Student: The target is a HalOD1 output domain-containing protein from Saliphagus.

Target sequence: MSPSDSQNQSQLYRQECDWAQTQPSVAVAYTIADLEERDVMELSPLYEYVDPQSLDALVSESREVTISFTAYGYLVQLTDSEVVVQST

Starting nanobody sequence: QVQLQESGGGLVQAGGSLRLSCAASGHPFIAYNFGWFRQAPGKEREFVGAILSFGGVASYADSVKDRFTISRDNAKNTVYLEMNNLKPEDTAVYYCAAIDKYDARVTRREAYDYWGQGTQVTVSS

This is the structural model for those sequences.
Amino acid sequence: MSPSDSQNQSQLYRQECDWAQTQPSVAVAYTIADLEERDVMELSPLYEYVDPQSLDALVSESREVTISFTAYGYLVQLTDSEVVVQST
Amino acid sequence: QVQLQESGGGLVQAGGSLRLSCAASGHPFIAYNFGWFRQAPGKEREFVGAILSFGGVASYADSVKDRFTISRDNAKNTVYLEMNNLKPEDTAVYYCAAIDKYDARVTRREAYDYWGQGTQVTVSS
């Protein structure tokens, strides 16, 4: 069991994404798995935090906006071209 | 069928803060996503942000994403818009709107079925 992360961590982790190629819900899971250096299959299901279908539809219908939610203990933001993850 | 009423507008100095409220009645609150739109004089109504019924997911126009926060309180049937670091460019009538929770077109004003009357926000320099 790993020790707790620092409460004052403000690092941003960014991953560029092409939403025509990759669903946002899939990109979120893989981005967090990469950040935590784990296989994506080791993460709890995204559905425990947000509805993946609703998230994908929202991103598909949105431009020049930032979508924000909490998942896996992180603040997750989706833009037109990125997943941005930071500690809360 | 759902009725929406905004409140909390007023006059504020640049750099200041306001919190707008949108009270919803007449239909189940959880059936809707809610959006905030604004209209400055001589301009079209533009998207500010939205909050989905699912999972606390919020969407923000990039021009406001670092300064505005949207939340909803399902127990009070109320949506909030917290506006910080206000600028003269934020001066507008602010409208709350409701759209079916399964409709993802939350940034498009024409997709919204129900609208409040609006509340004036004026930011002086």

Tutor: The structures and binding outcomes here are all predictions, with no experimental measurements behind them.

Student: Numbering each chain sequentially, does the binder variant F54N, T107Y lose or gain affinity relative to the starting sequence?

Tutor: It is predicted to lose a great deal, so the start remains the parent sequence. In CDR3, Y107 packs against target E61 and S62 and hydrogen-bonds to the E61 backbone, where threonine only grazes. In CDR2, N54 loses a faint contact with target S54. These contacts don't explain so large a loss.

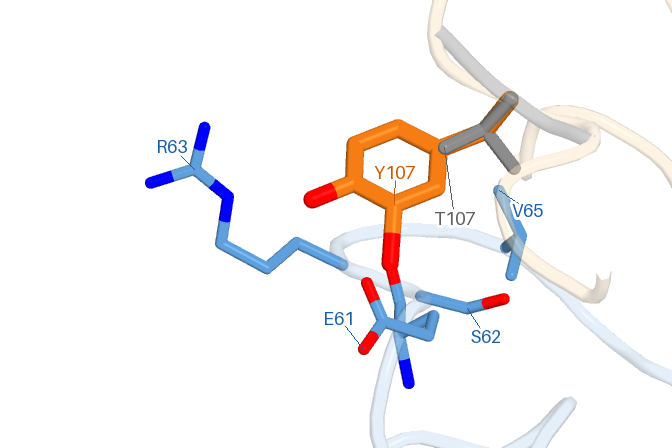
T107Y beside target E61, S62 and V65, with the old side chain gray, the new one orange and target residues blue. These views use one predicted model apiece and draw its polar contacts as dashes; a bond that most other predictions lack is treated as absent in the text.

Student: Would S59N with R105K tighten or loosen the grip on the target?

Tutor: Loosen it sharply, in the prediction. In the parent sequence, S59 lies lightly against target strand residues V65 to I67, and R105 rests on target E61. The variant has no reliable placement, even though lysine keeps the positive charge.

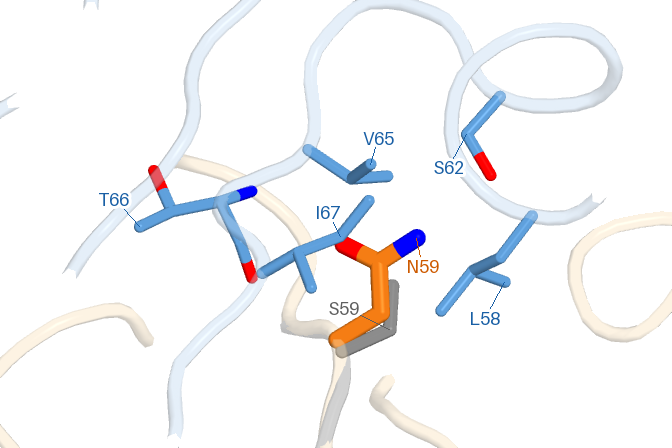
S59N laid onto the parent pose, near target V65, T66 and I67.

Student: Is R105N with T107N bad news for binding?

Tutor: Yes, predicted binding is weaker. N107 gains a hydrogen bond to target S62, but N105 hardly reaches target E61. Losing a long, positive side chain beside that glutamate may outweigh the new bond.

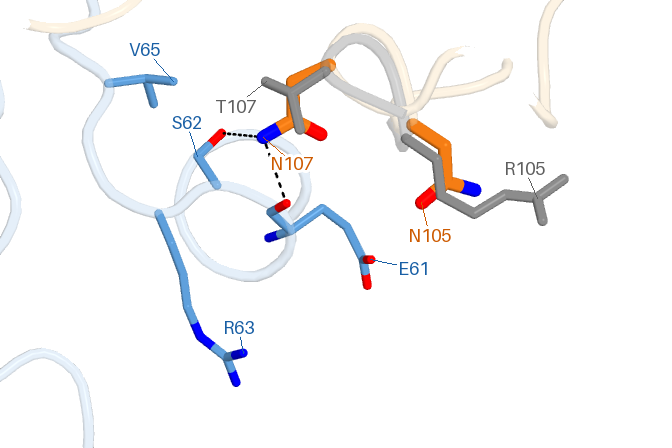
R105N and T107N beside target E61 and S62.

Student: Do V57F, A58P and V106I reduce the binder's affinity?

Tutor: Yes, computed affinity drops steeply, and no dependable pose emerges. Binder V57 normally sits against target V50 and F69, A58 pairs backbone to backbone with target S68, and V106 skims target L58. Proline lacks an amide hydrogen and could disrupt the strand pairing, while phenylalanine may crowd its neighbors.

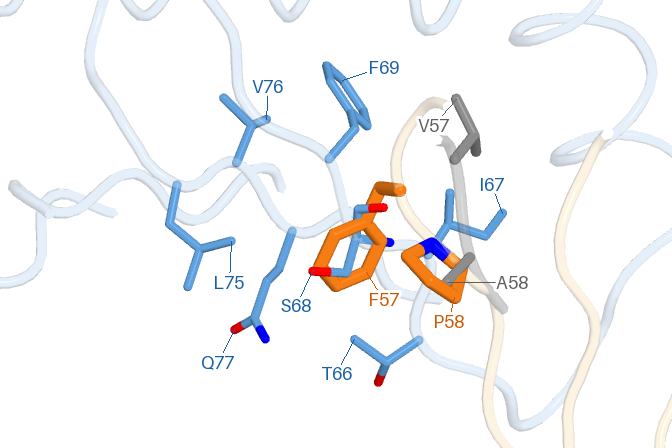
V57F and A58P laid onto the parent pose, near target I67, S68 and F69.

Student: Do L52Y, G55S and T107N do anything to binding at all?

Tutor: Yes, they are predicted to weaken it greatly. Binder L52 makes a hydrophobic contact with L58 on a target helix, whereas G55 and T107 only brush the target. Tyrosine may fit poorly in the leucine's place, but without a credible pose that remains an inference.

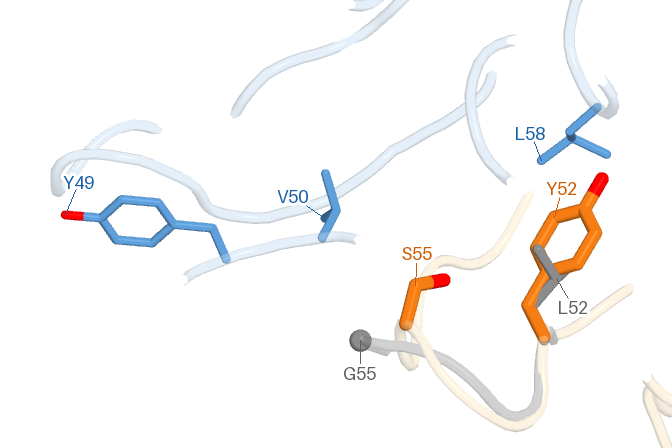
L52Y and G55S overlaid on the parent pose, near target Y49, V50 and L58.

Student: Categorise V57Y, S59T and R105W together: affinity-enhancing, affinity-reducing or affinity-neutral.

Tutor: Strongly affinity-reducing, by prediction, with no settled binding mode. Large aromatics replace both the valine against target V50 and F69 and the arginine against target E61, while T59 adds a branch beside the target strand. Crowding is plausible at any of them.

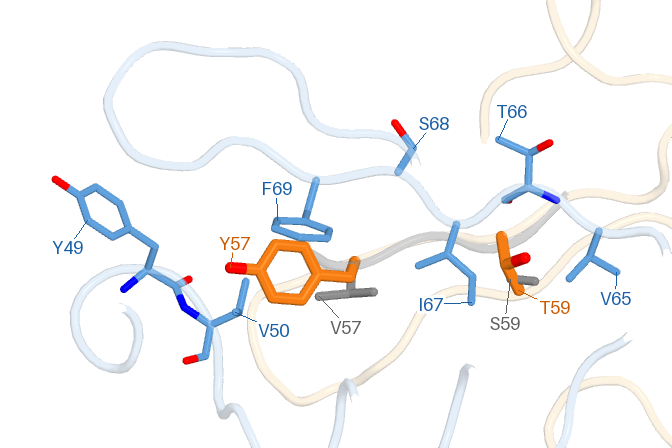
V57Y and S59T overlaid on the parent pose, near target V50, I67 and F69.

Student: Does the S59N, T107K variant lose or gain affinity?

Tutor: It is expected to lose heavily, and it cannot be placed with confidence. Both original residues are small and make glancing contacts, S59 along the target strand and T107 near target E61, S62 and V65. S59N has now appeared in two large losses, though never alone.

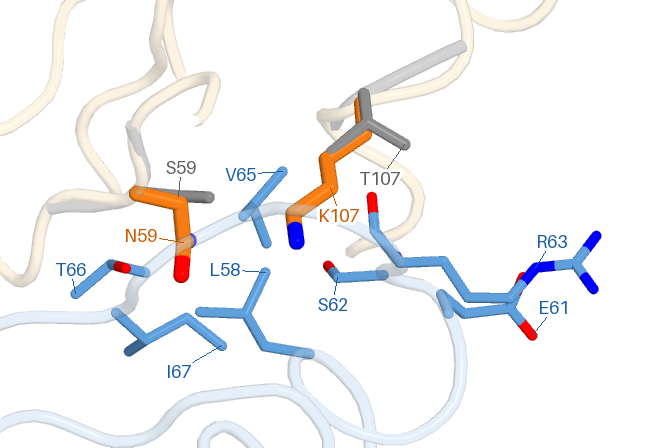
S59N and T107K laid onto the parent pose, near target E61, S62, V65 and I67.

Student: Would G55W with V57I tighten or loosen the grip?

Tutor: The modelled grip loosens a lot. W55 spreads over target Y49, V50 and D51, much more than glycine reaches, but I57 keeps only target V50 and loses F69. The added surface contact may come at the cost of a poorer CDR2 fit.

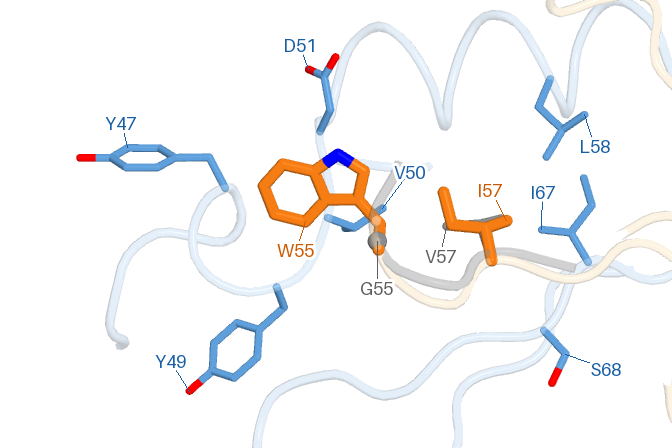
G55W and V57I beside target Y49, V50 and D51.

Student: Is V57S with V106I bad news for the binder?

Tutor: Yes, very bad news in the prediction, which finds no convincing complex. Serine puts a small polar group where valine meets the hydrophobic target residues V50 and F69. That is a likely cost, although the larger I106 near target L58 could contribute.

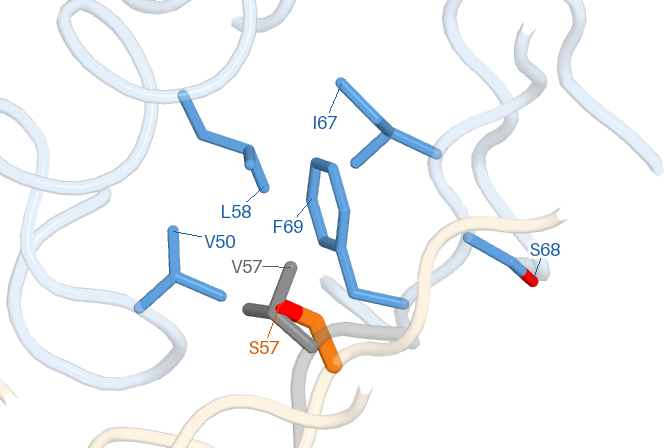
V57S overlaid on the parent pose, near target V50, L58 and F69.

Student: Do A31S, I99M and A104K reduce affinity?

Tutor: No, predicted affinity increases, and this variant becomes the parent sequence. Binder A104 packs only against target A57, while the longer K104 also reaches target S54. Elsewhere, binder V57 picks up target L55 and binder V106 settles against target L58, although binder D62 comes near the like-charged target D80. Positions 31 and 99 make no lasting contact before or after. Better coverage of the target helix by K104 is a reasonable explanation, but the three mutations aren't separated.

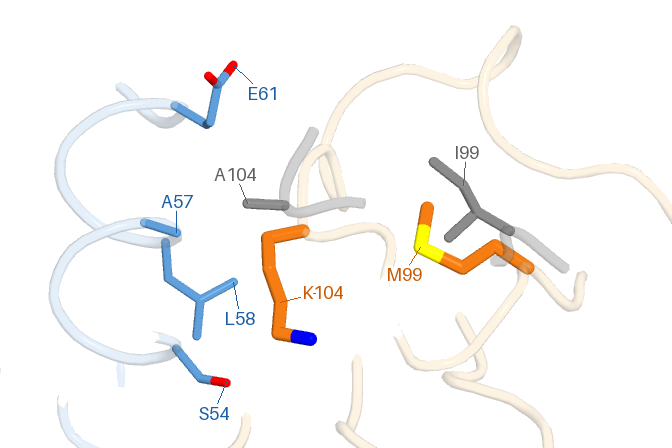
A104K and I99M, with target S54, A57, L58 and E61.

Student: Does L52V with S59R do anything to binding?

Tutor: Yes, it severely weakens computed binding and leaves the pose uncertain. Valine shortens the side chain that reaches target L58. Arginine brings bulk and charge to where serine just grazes target L58, T66 and I67. Either could spoil the fit.

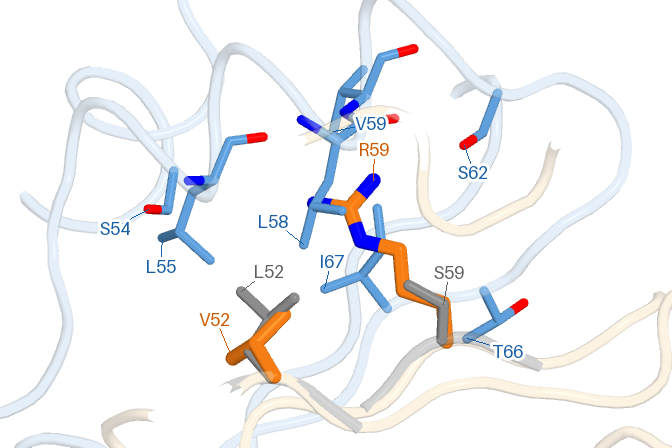
L52V and S59R laid onto the parent pose, near target L58, T66 and I67.

Student: How would you categorise G55Y, V57W and A58G?

Tutor: As strongly affinity-reducing in the prediction, with no trustworthy pose. Binder V57 nestles among target V50, L55 and F69, where tryptophan may not fit. Y55 adds further bulk nearby, and G58 may make the backbone that pairs with target S68 too flexible.

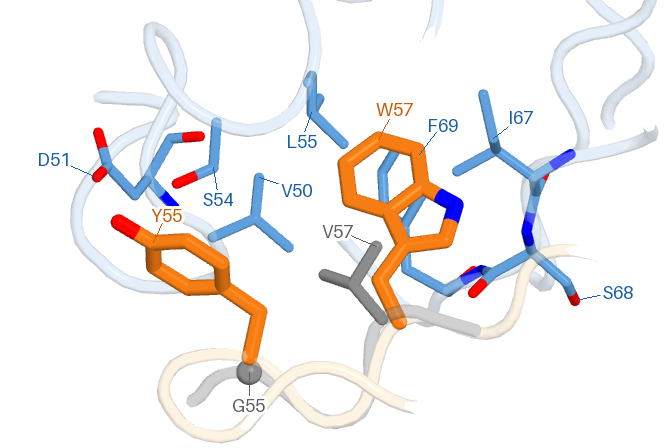
G55Y and V57W overlaid on the parent pose, near target V50, L55 and F69.

Student: Does the G55D, S59A, R108S variant lose or gain affinity?

Tutor: Neither, by prediction, so the parent sequence stays. D55 packs against target V50 and hydrogen-bonds to the backbone of target D51, while A59 touches the strand as lightly as serine does. However, binder R108's salt bridge with target E61 disappears, as does binder V57's contact with target L55. The gains and losses may cancel.

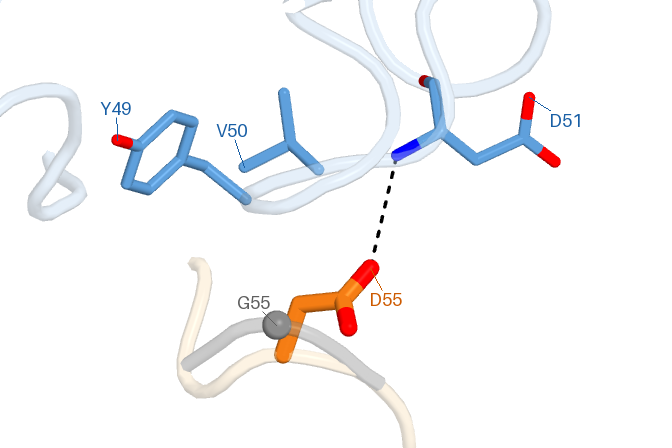
G55D beside target Y49, V50 and D51.

Student: Would F54K with K101S tighten or loosen the grip?

Tutor: Tighten it, as modelled, and both mutations join the parent sequence. Neither position holds a steady target contact before or after, and binder V57 loses its packing with target L55, so the contacts don't explain the gain. Moving a positive charge from CDR3 to CDR2 might suit this acidic target, but that is conjecture.

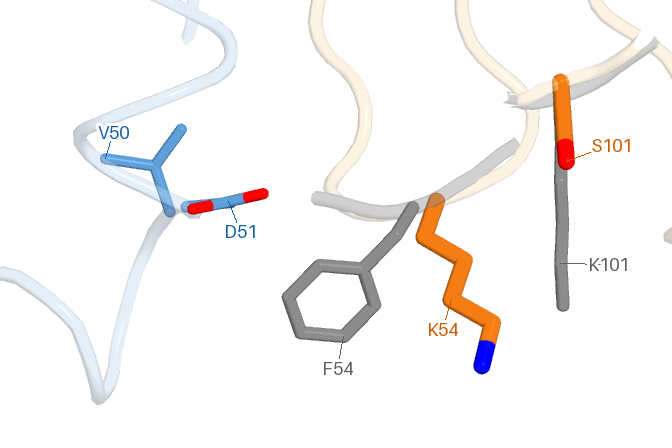
F54K and K101S, with target V50 and D51.

Student: Is A58D with V106A bad news for binding?

Tutor: Yes, predicted binding is far weaker. D58 keeps the backbone bond to target S68, but A106 scarcely reaches target L58, and binder K104 also loses the contact it makes with that leucine in the parent sequence. Binder S59 gains packing with target I67, and K104 and T107 gain hydrogen bonds to target S54 and the E61 backbone, respectively. These may not repay uncovering a hydrophobic residue, and the added negative charge could also hurt.

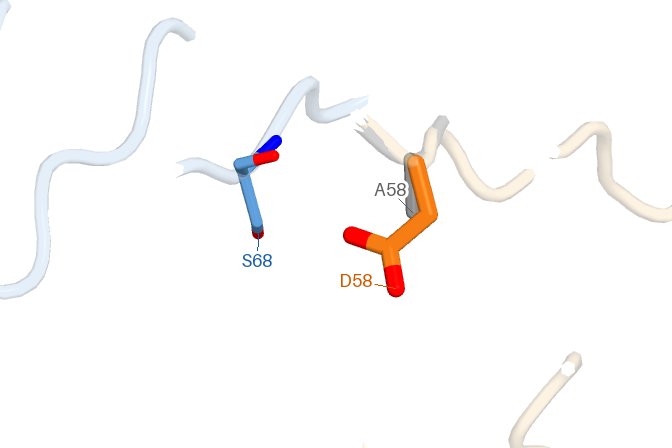
A58D beside target S68.

Student: Does L52K with K104R reduce affinity?

Tutor: Yes, expected affinity falls sharply, with no reliable pose. L52K puts a charge where leucine meets target L58. K104R replaces a lysine lying along target S54, A57 and L58 with a broader-tipped side chain. Both could disturb the same helix face.

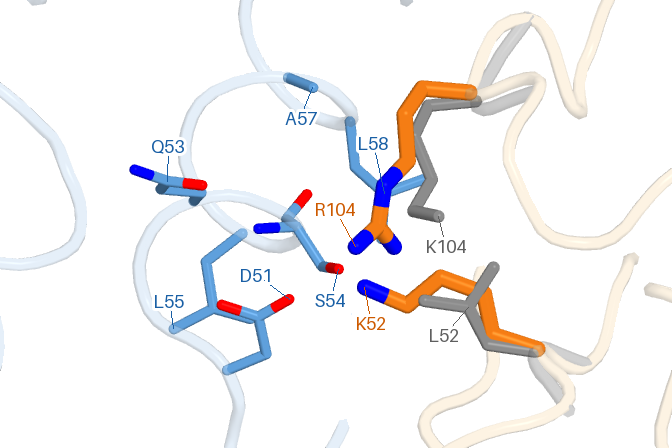
L52K and K104R laid onto the parent pose, near target S54, A57 and L58.

Student: Do G56F, A58G and T107I do anything to binding at all?

Tutor: Yes, they greatly weaken it in the prediction. F56 and I107 make only glancing contacts, like the residues they replace. G58 keeps the backbone bond to target S68, while binder K104 slips off target L58. Moving a glycine within CDR2 may change its preferred shape, though the contacts say little about why the loss is so large.

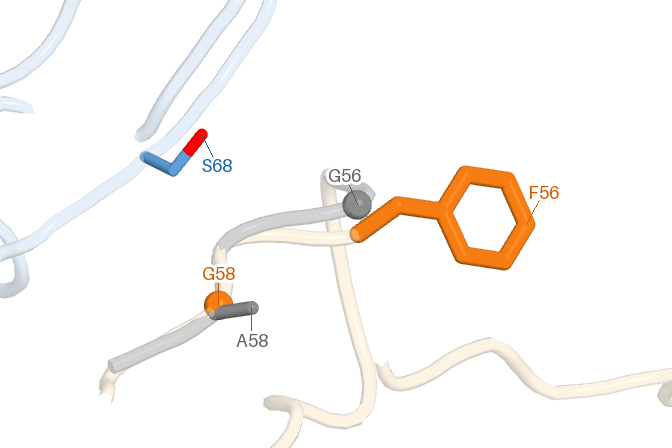
G56F and A58G beside target S68.

Student: Categorise G56A with K104R: enhancing, reducing or neutral.

Tutor: Strongly affinity-reducing, as computed, and the binder finds no clear placement. Binder G56 skims target S68 and F69 and may need glycine's backbone freedom, while arginine may not reproduce the lysine's fit along the target helix. Both positions feature in earlier losses, so neither takes the blame alone.

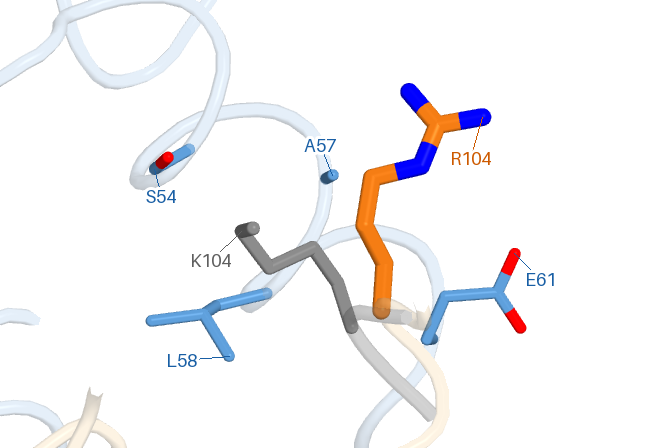
K104R overlaid on the parent pose, near target S54, A57, L58 and E61.

Student: Which design comes out best overall?

Tutor: The one carrying A31S, F54K, I99M, K101S and A104K. It is predicted to bind far better than the start, with a confidently modelled interface.

Final sequence: QVQLQESGGGLVQAGGSLRLSCAASGHPFISYNFGWFRQAPGKEREFVGAILSKGGVASYADSVKDRFTISRDNAKNTVYLEMNNLKPEDTAVYYCAAMDSYDKRVTRREAYDYWGQGTQVTVSS

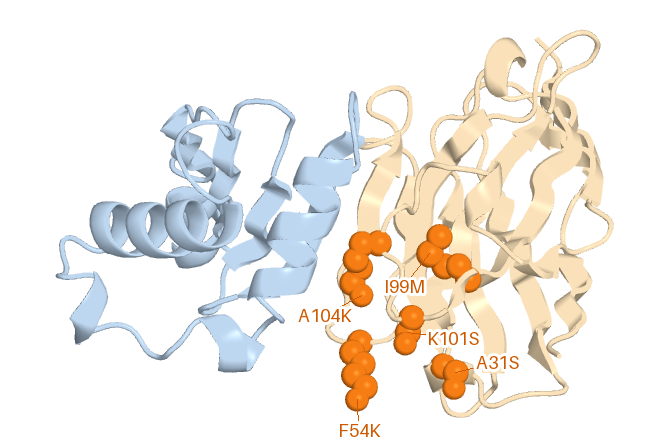
The final complex, with the target pale blue, the binder pale orange and side chains that differ from the start as orange spheres.

Student: What does this target want from a binder?

Tutor: The predictions favor backbone pairing along its strand and adjoining loop: binder A58 with target S68, Y60 with T66, and D62 with E64. The binder's framework supports this, with aromatic F47 against target V65 and long K65 against target T66, although no variant tests the framework positions.

They also favor modest aliphatic side chains on the neighboring hydrophobic surface, with binder L52 and V106 on target L58 and binder V57 on target V50. Long, positive side chains suit the helical surface, with binder K104 along target S54, A57 and L58, and binder R105 against target E61. Binder position 59 does best small, as serine or alanine, and 56 as glycine.

Since the mutations come in groups, the warnings are inferences. The predictions disfavor larger or polar replacements for binder V57, proline, glycine or aspartate at 58, arginine at 104, replacing L52 or T107, and giving up coverage of target L58 in exchange for extra hydrogen bonds.